# A minibinder against a DUF3572 domain-containing protein

The surface covered by this 94-residue minibinder was mostly helical, mixing alanines and aromatic rings with polar and charged side chains. It belonged to a DUF3572 domain-containing protein from a Hyphomicrobiales bacterium. However plausible they look, all structures and binding effects here were computed, not measured.

Target sequence: MKVVNRLKVPRTKSGLNFQEAETVGAAGFSFLASEPEYFSRFASITGIDLSDVAETAGTREFLGGVLEYLMNDESLLLSFCQNNNFQPASVRSAQLILSGNNSEH

Starting binder: PSLKEKYRKKFLKQAKEFVDIPDDVEIGEEEFMKRIAKILDLGLKFLQEMNSPRKSELLKLLKELQKAFVRGDVKEAKKLIRKAMKIVKEEPNN

Computed backbone of the complex, before any changes:
């Protein structure tokens, strides 16, 4: 019996590298920015000052916070995943990477 | 056409329409937000189809564009979008 190379695994099924996690986080920000109501609610609930967002946007910590916010609202998370063709499990993986659960300091 | 070509064309169309707005034309806050959000969305979708080492370079530009978006900085946004357009145009066709 010959075993050929395994069929491709979806790139979002297993762990992500940092660049992939940052891409998911950046997509989360873009999703929130696409509608003023989304972005306004995000800022209000997380307590983020807009002047601080301008200095911290794109950072690992900020993008992790974006994904954490999305993960706390199932309806919003599913809309985000559908819009970007992500699996919800991949969003959680990206959030864990960006939050530094292994703090690389 | 591939997803890569689909997003290349859509990104470049939206980006060109924005950067070609004359500097003496005032862009309303809502129009600015709508246009930049669309450009970011398409840029990130194209980035996911890239296979070249310039993928990280494009991601860096898109993260800087997010900062320009928050600041409402039209001039910086145009500058960053022009740089992103160059990378998108030059990405090999696979």
């Amino acid at each position: 019996m010959k075993v050929v190379n395994r069929l491709k695994v979806p790139r979002t099924k297993s762990g992500l590298n940092f660049q992939e996690a940052e891409t998911v986080g950046a997509a989360g920000f873009s999703f929130l920015a696409s509608e003023p109501e989304y972005f306004s609610r995000f800022a209000s609930i997380t307590g983020i000052d807009l002047s601080d967002v301008a200095e911290t946007a794109g950072t690992r910590e900020f993008l992790g916070g974006v994904l954490e916010y999305l993960m706390n609202d199932e309806s919003l998370l599913l809309s985000f995943c559908q819009n970007n063709n992500f699996q919800p499990a991949s969003v959680r993986s990206a959030q864990l990477i960006l939050s530094g659960n292994n703090s690389e300091h | 056409p591939s997803l890569k070509e689909k997003y290349r064309k859509k990104f470049l169309k939206q980006a060109k329409e924005f950067v070609d707005i004359p500097d003496d034309v005032e862009i309303g806050e809502e129009e600015f937000m709508k246009r930049i959000a669309k450009i970011l969305d398409l840029g990130l979708k194209f980035l996911q189809e890239m296979n070249s080492p310039r993928k990280s370079e494009l991601l860096k530009l898109l993260k800087e564009l997010q900062k320009a978006f928050v600041r409402g900085d039209v001039k910086e946004a145009k500058k960053l979008i022009r740089k992103a357009m160059k990378i998108v145009k030059e990405e090999p066709n696979n």

The binder's second helix lay over target Thr23, Ala26, Ala27, Ser30 and Ser34, while its third reached target Glu22, Phe29, Ala54 and Ala57. Each candidate carried one or two binder swaps and was compared with the parent, the best design up to that point.

## 1. Positions 41 and 48

Proline in place of Asp41, with phenylalanine in place of Gln48, ranked far lower. Asp41 had made a backbone hydrogen bond with target Ser30, and Gln48 had rested against target Thr23 and Phe86. No reliable binding arrangement emerged. Proline disrupts helices and was the likelier culprit, though neither swap was tested alone.

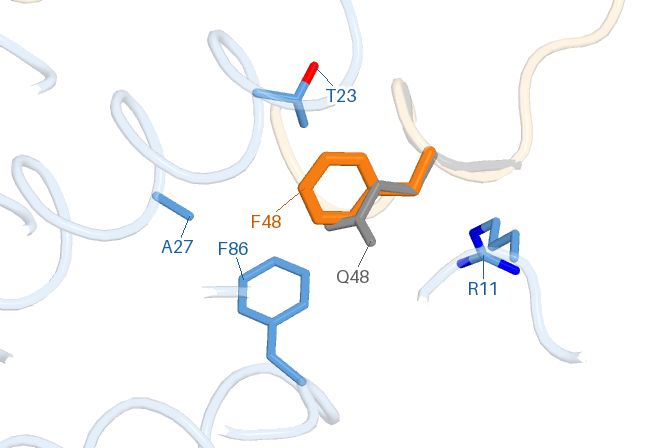
Phenylalanine (orange) in place of Gln48 (gray), laid onto the parent's pose, with target Arg11, Thr23, Ala27 and Phe86 (blue). Each close-up shows one of several predicted models, with close polar atoms joined by dashes; only those that persist from model to model count as bonds in the text.

## 2. Position 33

Isoleucine in place of Met33 made a much poorer predicted binder. Met33 had no consistent contact with the target, so the contacts did not explain why the candidate's placement became uncertain.

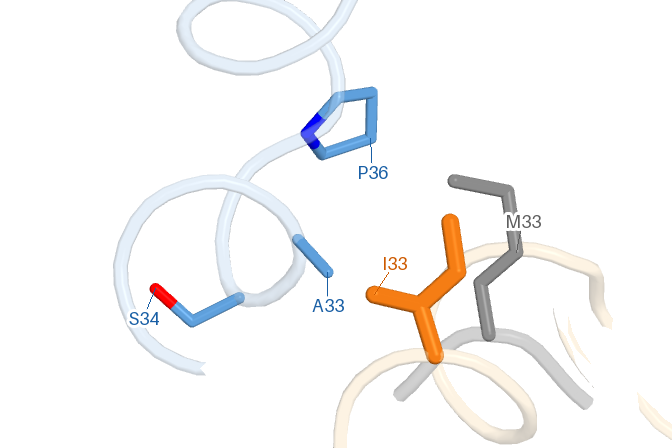
Isoleucine in place of Met33, with target Ala33, Ser34 and Pro36.

## 3. Positions 40 and 66

With valine in place of Leu40 and histidine in place of Gln66, computed binding fell steeply. Leu40 had only grazed target Ser30, but Gln66 had leaned on target Ala26 and Phe29 and hydrogen-bonded to the Ala26 backbone. The pair could not be docked convincingly, perhaps because a rigid polar ring fitted that patch badly or because valine weakened the helix.

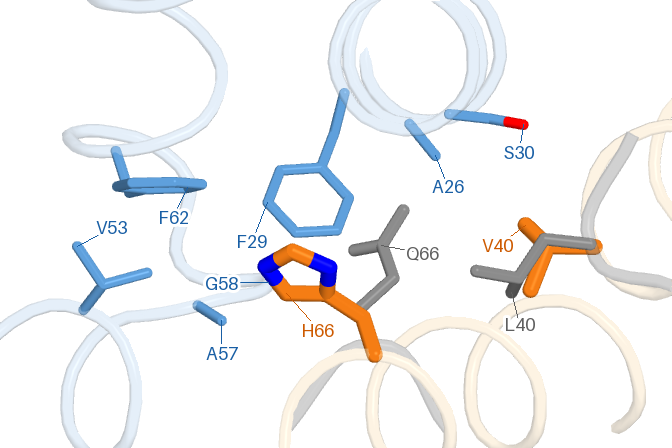
Valine in place of Leu40 and histidine in place of Gln66, laid onto the parent's pose, with target Ala26, Phe29 and Ser30.

## 4. Position 71

Isoleucine in place of Arg71 was expected to help, and this candidate became the parent. Arg71 had touched target Ala54, whereas isoleucine made no lasting contact. Binder Lys67 picked up Ala54 instead, and binder Lys63 lost its hydrogen bond to the backbone of target Gly58. These shifts gave no clear reason for the gain.

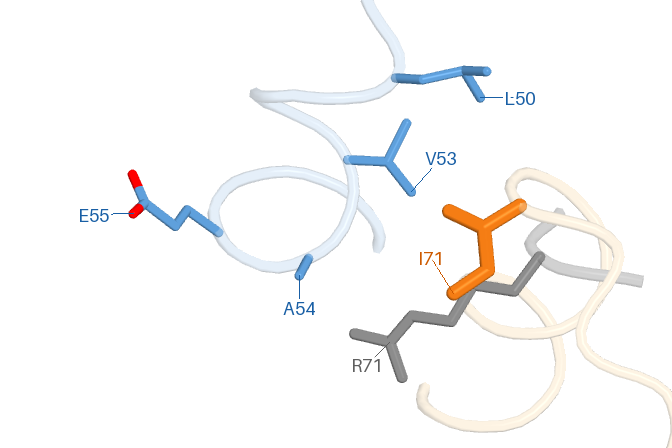
Isoleucine in place of Arg71, with target Leu50, Val53, Ala54 and Glu55.

## 5. Position 47

Valine in place of Leu47 ranked much lower. Leucine had sat against target Thr23, and without it the complex was poorly defined. Valine is shorter and less suited to helices, so it may have left a gap or loosened the fold.

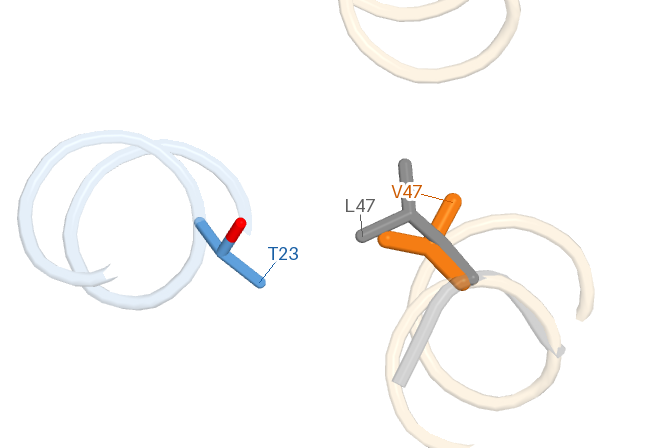
Valine in place of Leu47, with target Thr23.

## 6. Position 59

Computed binding went down with methionine in place of Leu59. Leucine had brushed target Gln19, Glu22, Thr23 and Ala26, while methionine settled on Glu22. Binder Leu40 gained target Phe29, but binder Asp41 and Gln66 lost their hydrogen bonds to target Ser30 and Ala26. The longer side chain may have nudged the helices out of position.

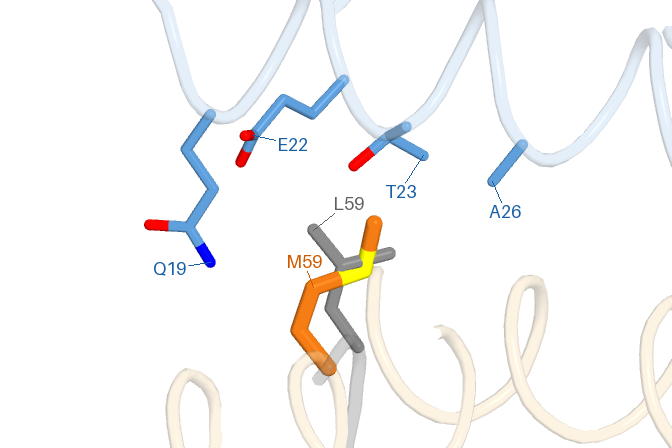
Methionine in place of Leu59, with target Gln19, Glu22, Thr23 and Ala26.

## 7. Position 67

Tyrosine in place of Lys67 was expected to hurt badly. Lysine had lain along target Ala54 and Ala57, and the candidate found no dependable position. A stiff ring probably could not follow that surface as a flexible chain did, and the swap also removed a positive charge near target Glu55.

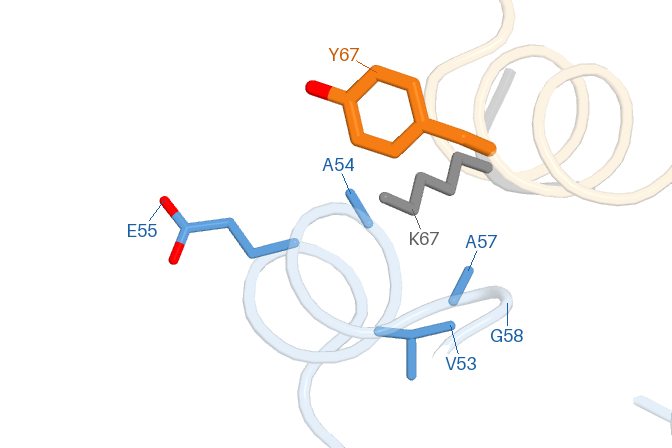
Tyrosine in place of Lys67, with target Ala54, Glu55 and Ala57.

## 8. Positions 44 and 45

Histidine in place of Leu44, plus glycine in place of Lys45, gave a far poorer predicted binder. Leu44 had covered target Ala26 and Ala27, while Lys45 by then only skimmed target Asn83 and Asn84. A polar ring over alanines or a floppy glycine within the helix could each have left the docking unresolved.

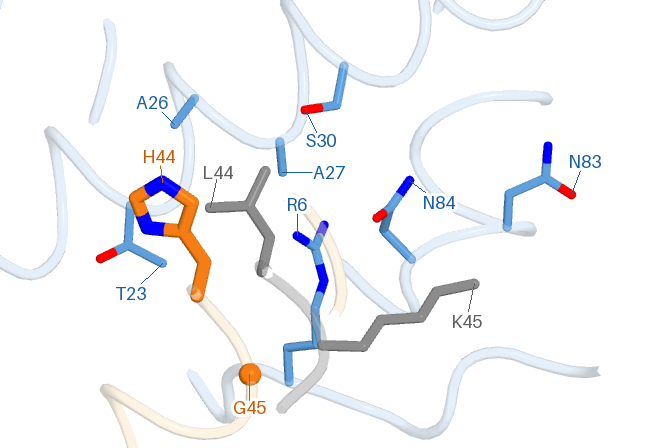
Histidine in place of Leu44 and glycine in place of Lys45, with target Ala26, Ala27, Asn83 and Asn84.

## 9. Positions 48 and 66

Methionine in place of Gln48, with isoleucine in place of Gln66, sent computed binding sharply up. Met48 kept the contacts with target Thr23 and Phe86, and Ile66 kept those with target Ala26 and Phe29. Binder Leu40 gained target Phe29, and binder Lys63 pressed against target Glu22.

The hydrogen bond to the target's Ala26 backbone disappeared, as did those linking binder Ala37 and Asp41 to target Ser30. Covering largely nonpolar patches with nonpolar side chains apparently outweighed these losses, though each swap's share was unknown. Both passed into the new parent.

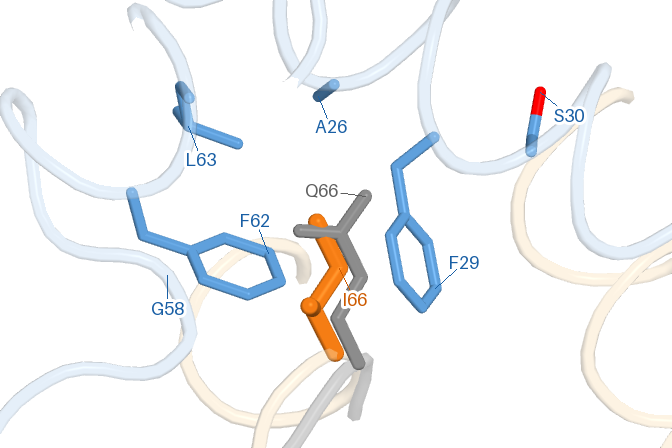
Isoleucine in place of Gln66, with target Ala26, Phe29, Gly58 and Phe62.

## 10. Position 56

Tyrosine in place of Ser56 left computed binding about level. The ring lay against target Gln19, which serine had hardly reached, but this extra contact at the polar rim seemed to add little. The parent was kept.

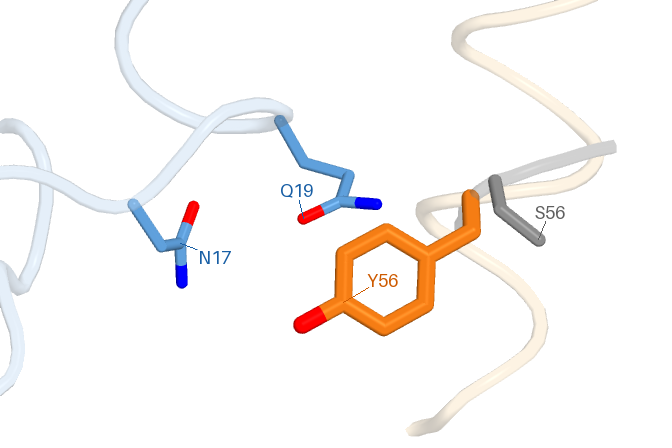
Tyrosine in place of Ser56, with target Asn17 and Gln19.

## 11. Positions 33 and 49

Phenylalanine in place of Met33, alongside tryptophan in place of Glu49, ranked lower. In this parent Met33 reached target Phe39, a contact that phenylalanine lost. Neither residue at position 49 engaged the target consistently, so the pair added bulky rings without adding interface.

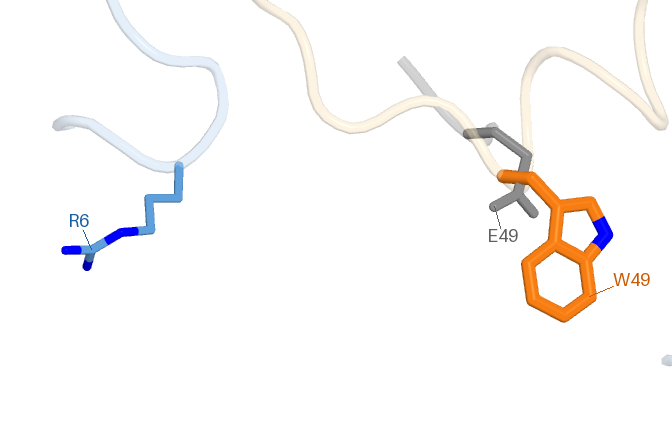
Tryptophan in place of Glu49, with target Arg6.

## 12. Positions 63 and 66

Threonine in place of Lys63 and tyrosine in place of Ile66 ranked about even with the parent, which stayed. The binder adopted a different pose. Lys63's salt bridge to target Glu22 was gone, and Thr63 met target Phe62. Tyr66 left target Ala26 to lie among target Phe29, Phe39, Phe42, Ala43 and Phe62, hydrogen-bonding to target Thr46. The new aromatic contacts may simply have offset what was lost.

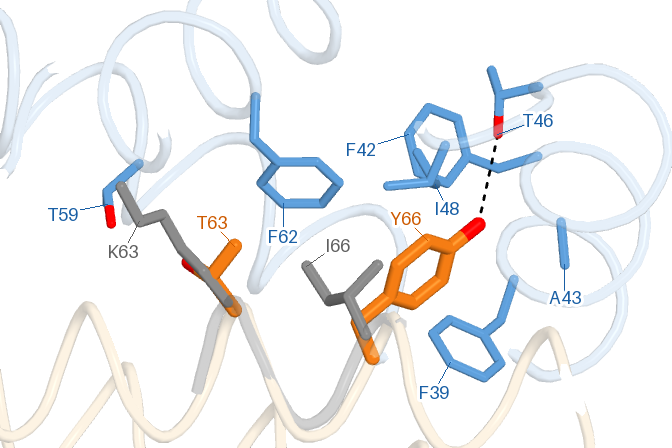
Threonine in place of Lys63 and tyrosine in place of Ile66, with the parent laid onto the new pose, beside target Phe39, Phe42, Thr46 and Phe62.

## 13. Positions 49 and 59

Lysine in place of Glu49, with alanine in place of Leu59, lowered computed binding greatly. Glu49 had stayed off the target, while Leu59 had touched target Gln19. No trustworthy complex was predicted. Losing leucine's bulk was a plausible cause, but the charge reversal could also have mattered.

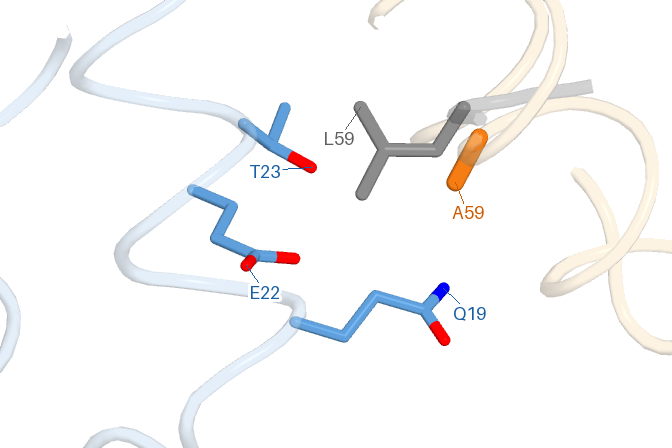
Alanine in place of Leu59, with target Gln19, Glu22 and Thr23.

## 14. Positions 37 and 47

A far poorer predicted binder came from threonine in place of Ala37 and alanine in place of Leu47. Ala37 had fitted against target Ala33, and Leu47 had lightly touched target Thr23. The candidate had no clear seat on the target. Threonine may have crowded a close approach, while shortening Leu47 echoed candidate 5.

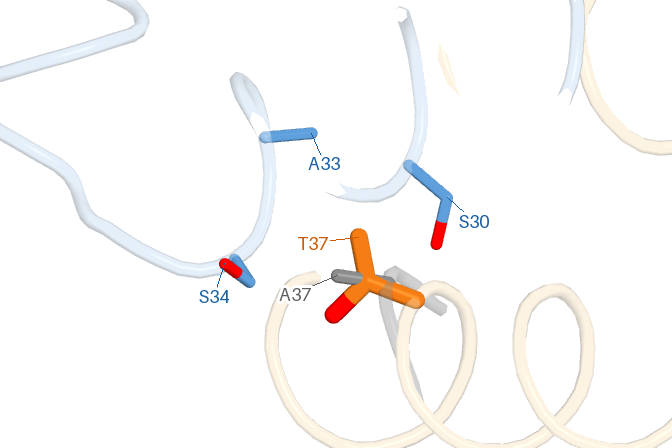
Threonine in place of Ala37, with target Ser30, Ala33 and Ser34.

## 15. Positions 33 and 69

Isoleucine in place of Met33, with leucine in place of Phe69, ranked higher and became the parent. Leu69 kept target Phe29 and Phe39 but released target Ala33, which Ile33 now touched along with Phe39. Binder Glu30 gained target Pro36 and binder Ile66 gained target Ala57, while binder Lys67 and Val70 lost target Ala54 and Val53, respectively.

Ile33 alone had ranked far lower in candidate 2, on an earlier parent. The smaller residue at 69 may have made room for it.

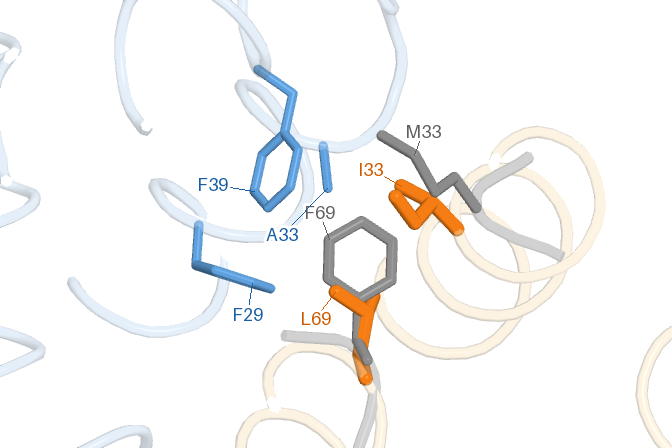
Isoleucine in place of Met33 and leucine in place of Phe69, with target Phe29, Ala33 and Phe39.

## 16. Positions 34 and 69

Alanine in place of Lys34, plus tyrosine in place of Leu69, was expected to hurt severely. Alanine dropped a faint contact with target Ser34. Tyr69 kept target Phe29 but traded Phe39 for Ala33. Binder Ile33 lost both its target contacts and binder Glu30 lost target Pro36, suggesting that the ring displaced this end of the second helix. Binder Asp41 regained its hydrogen bond to target Ser30, evidently without compensating.

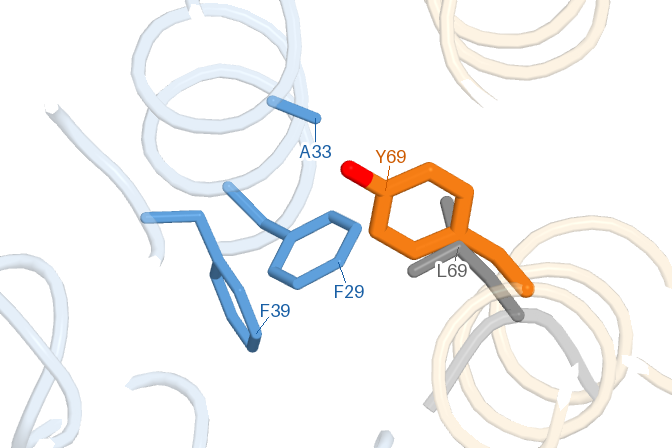
Tyrosine in place of Leu69, with target Phe29, Ala33 and Phe39.

## 17. Positions 48 and 69

Computed binding dropped far with glutamine in place of Met48 and phenylalanine in place of Leu69. Gln48 still touched target Thr23 and Phe86, though with a more polar tip. Phe69 behaved like the preceding tyrosine, taking target Ala33 as binder Ile33 and Glu30 lost their contacts. The repetition suggested that a ring at 69 conflicted with Ile33, although glutamine may have contributed.

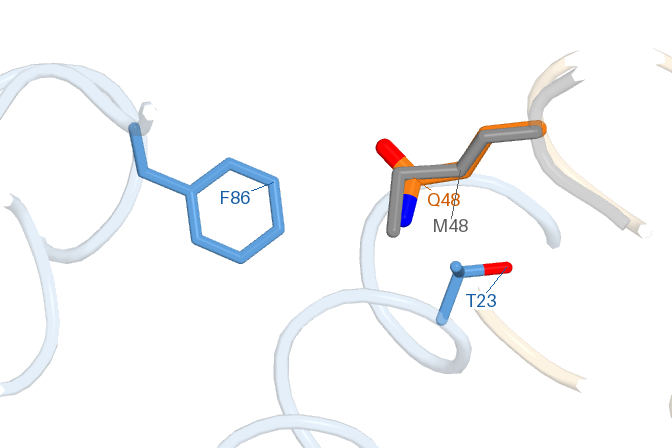
Glutamine in place of Met48, with target Thr23 and Phe86.

## 18. Position 34

Arginine in place of Lys34 made no appreciable difference to predicted binding, and the parent stood. The swap kept the charge and gave up only a glancing contact with target Ser34.

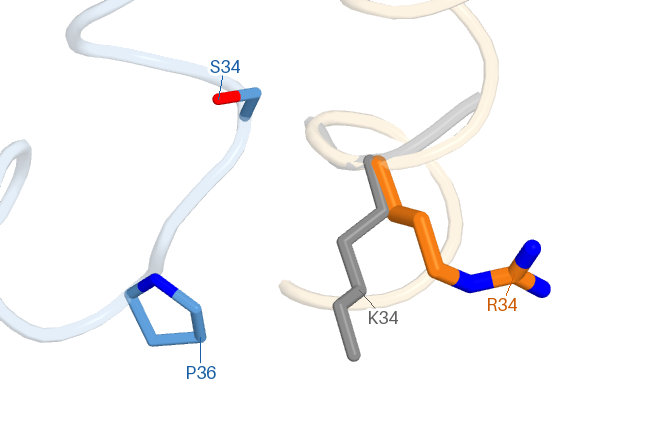
Arginine in place of Lys34, with target Ser34 and Pro36.

## The final design

Candidate 15 was best overall, carrying Ile33, Met48, Ile66, Leu69 and Ile71. It was a far better predicted binder than the start, with a confidently modelled interface.

Final binder: PSLKEKYRKKFLKQAKEFVDIPDDVEIGEEEFIKRIAKILDLGLKFLMEMNSPRKSELLKLLKELIKALVIGDVKEAKKLIRKAMKIVKEEPNN

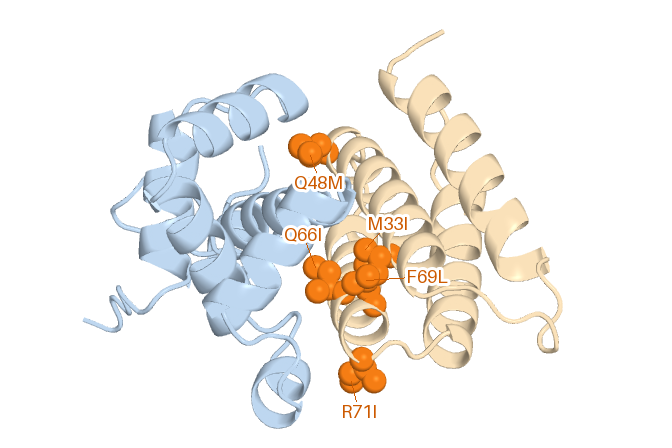
The final complex, with the target pale blue, the binder pale orange and side chains that differ from the start as orange spheres.

## What the target wanted

The predictions favored nonpolar, nonaromatic side chains across the middle of the site. Binder Leu40, Ile66, Leu69 and Val70 surrounded target Phe29, Leu44 covered target Ala26 and Ala27, and Met48 met target Thr23 and Phe86. Binder Ile33 was favored in company with Leu69, the two sharing target Phe39, while small Ala37 fitted against target Ala33.

At the edges, the preferred design kept binder Lys63 and Lys67 in salt bridges with target Glu22 and Glu55, and leucines at 47 and 59. Isoleucine was favored at 71 despite making no lasting contact, and hydrogen bonds to target Ser30 appeared dispensable.

The predictions argued against shortening Leu47, tyrosine at 67, and an aromatic ring at 69 alongside Ile33. On the weaker evidence of paired swaps, they also disfavored proline or glycine within the second helix and histidine over the nonpolar center.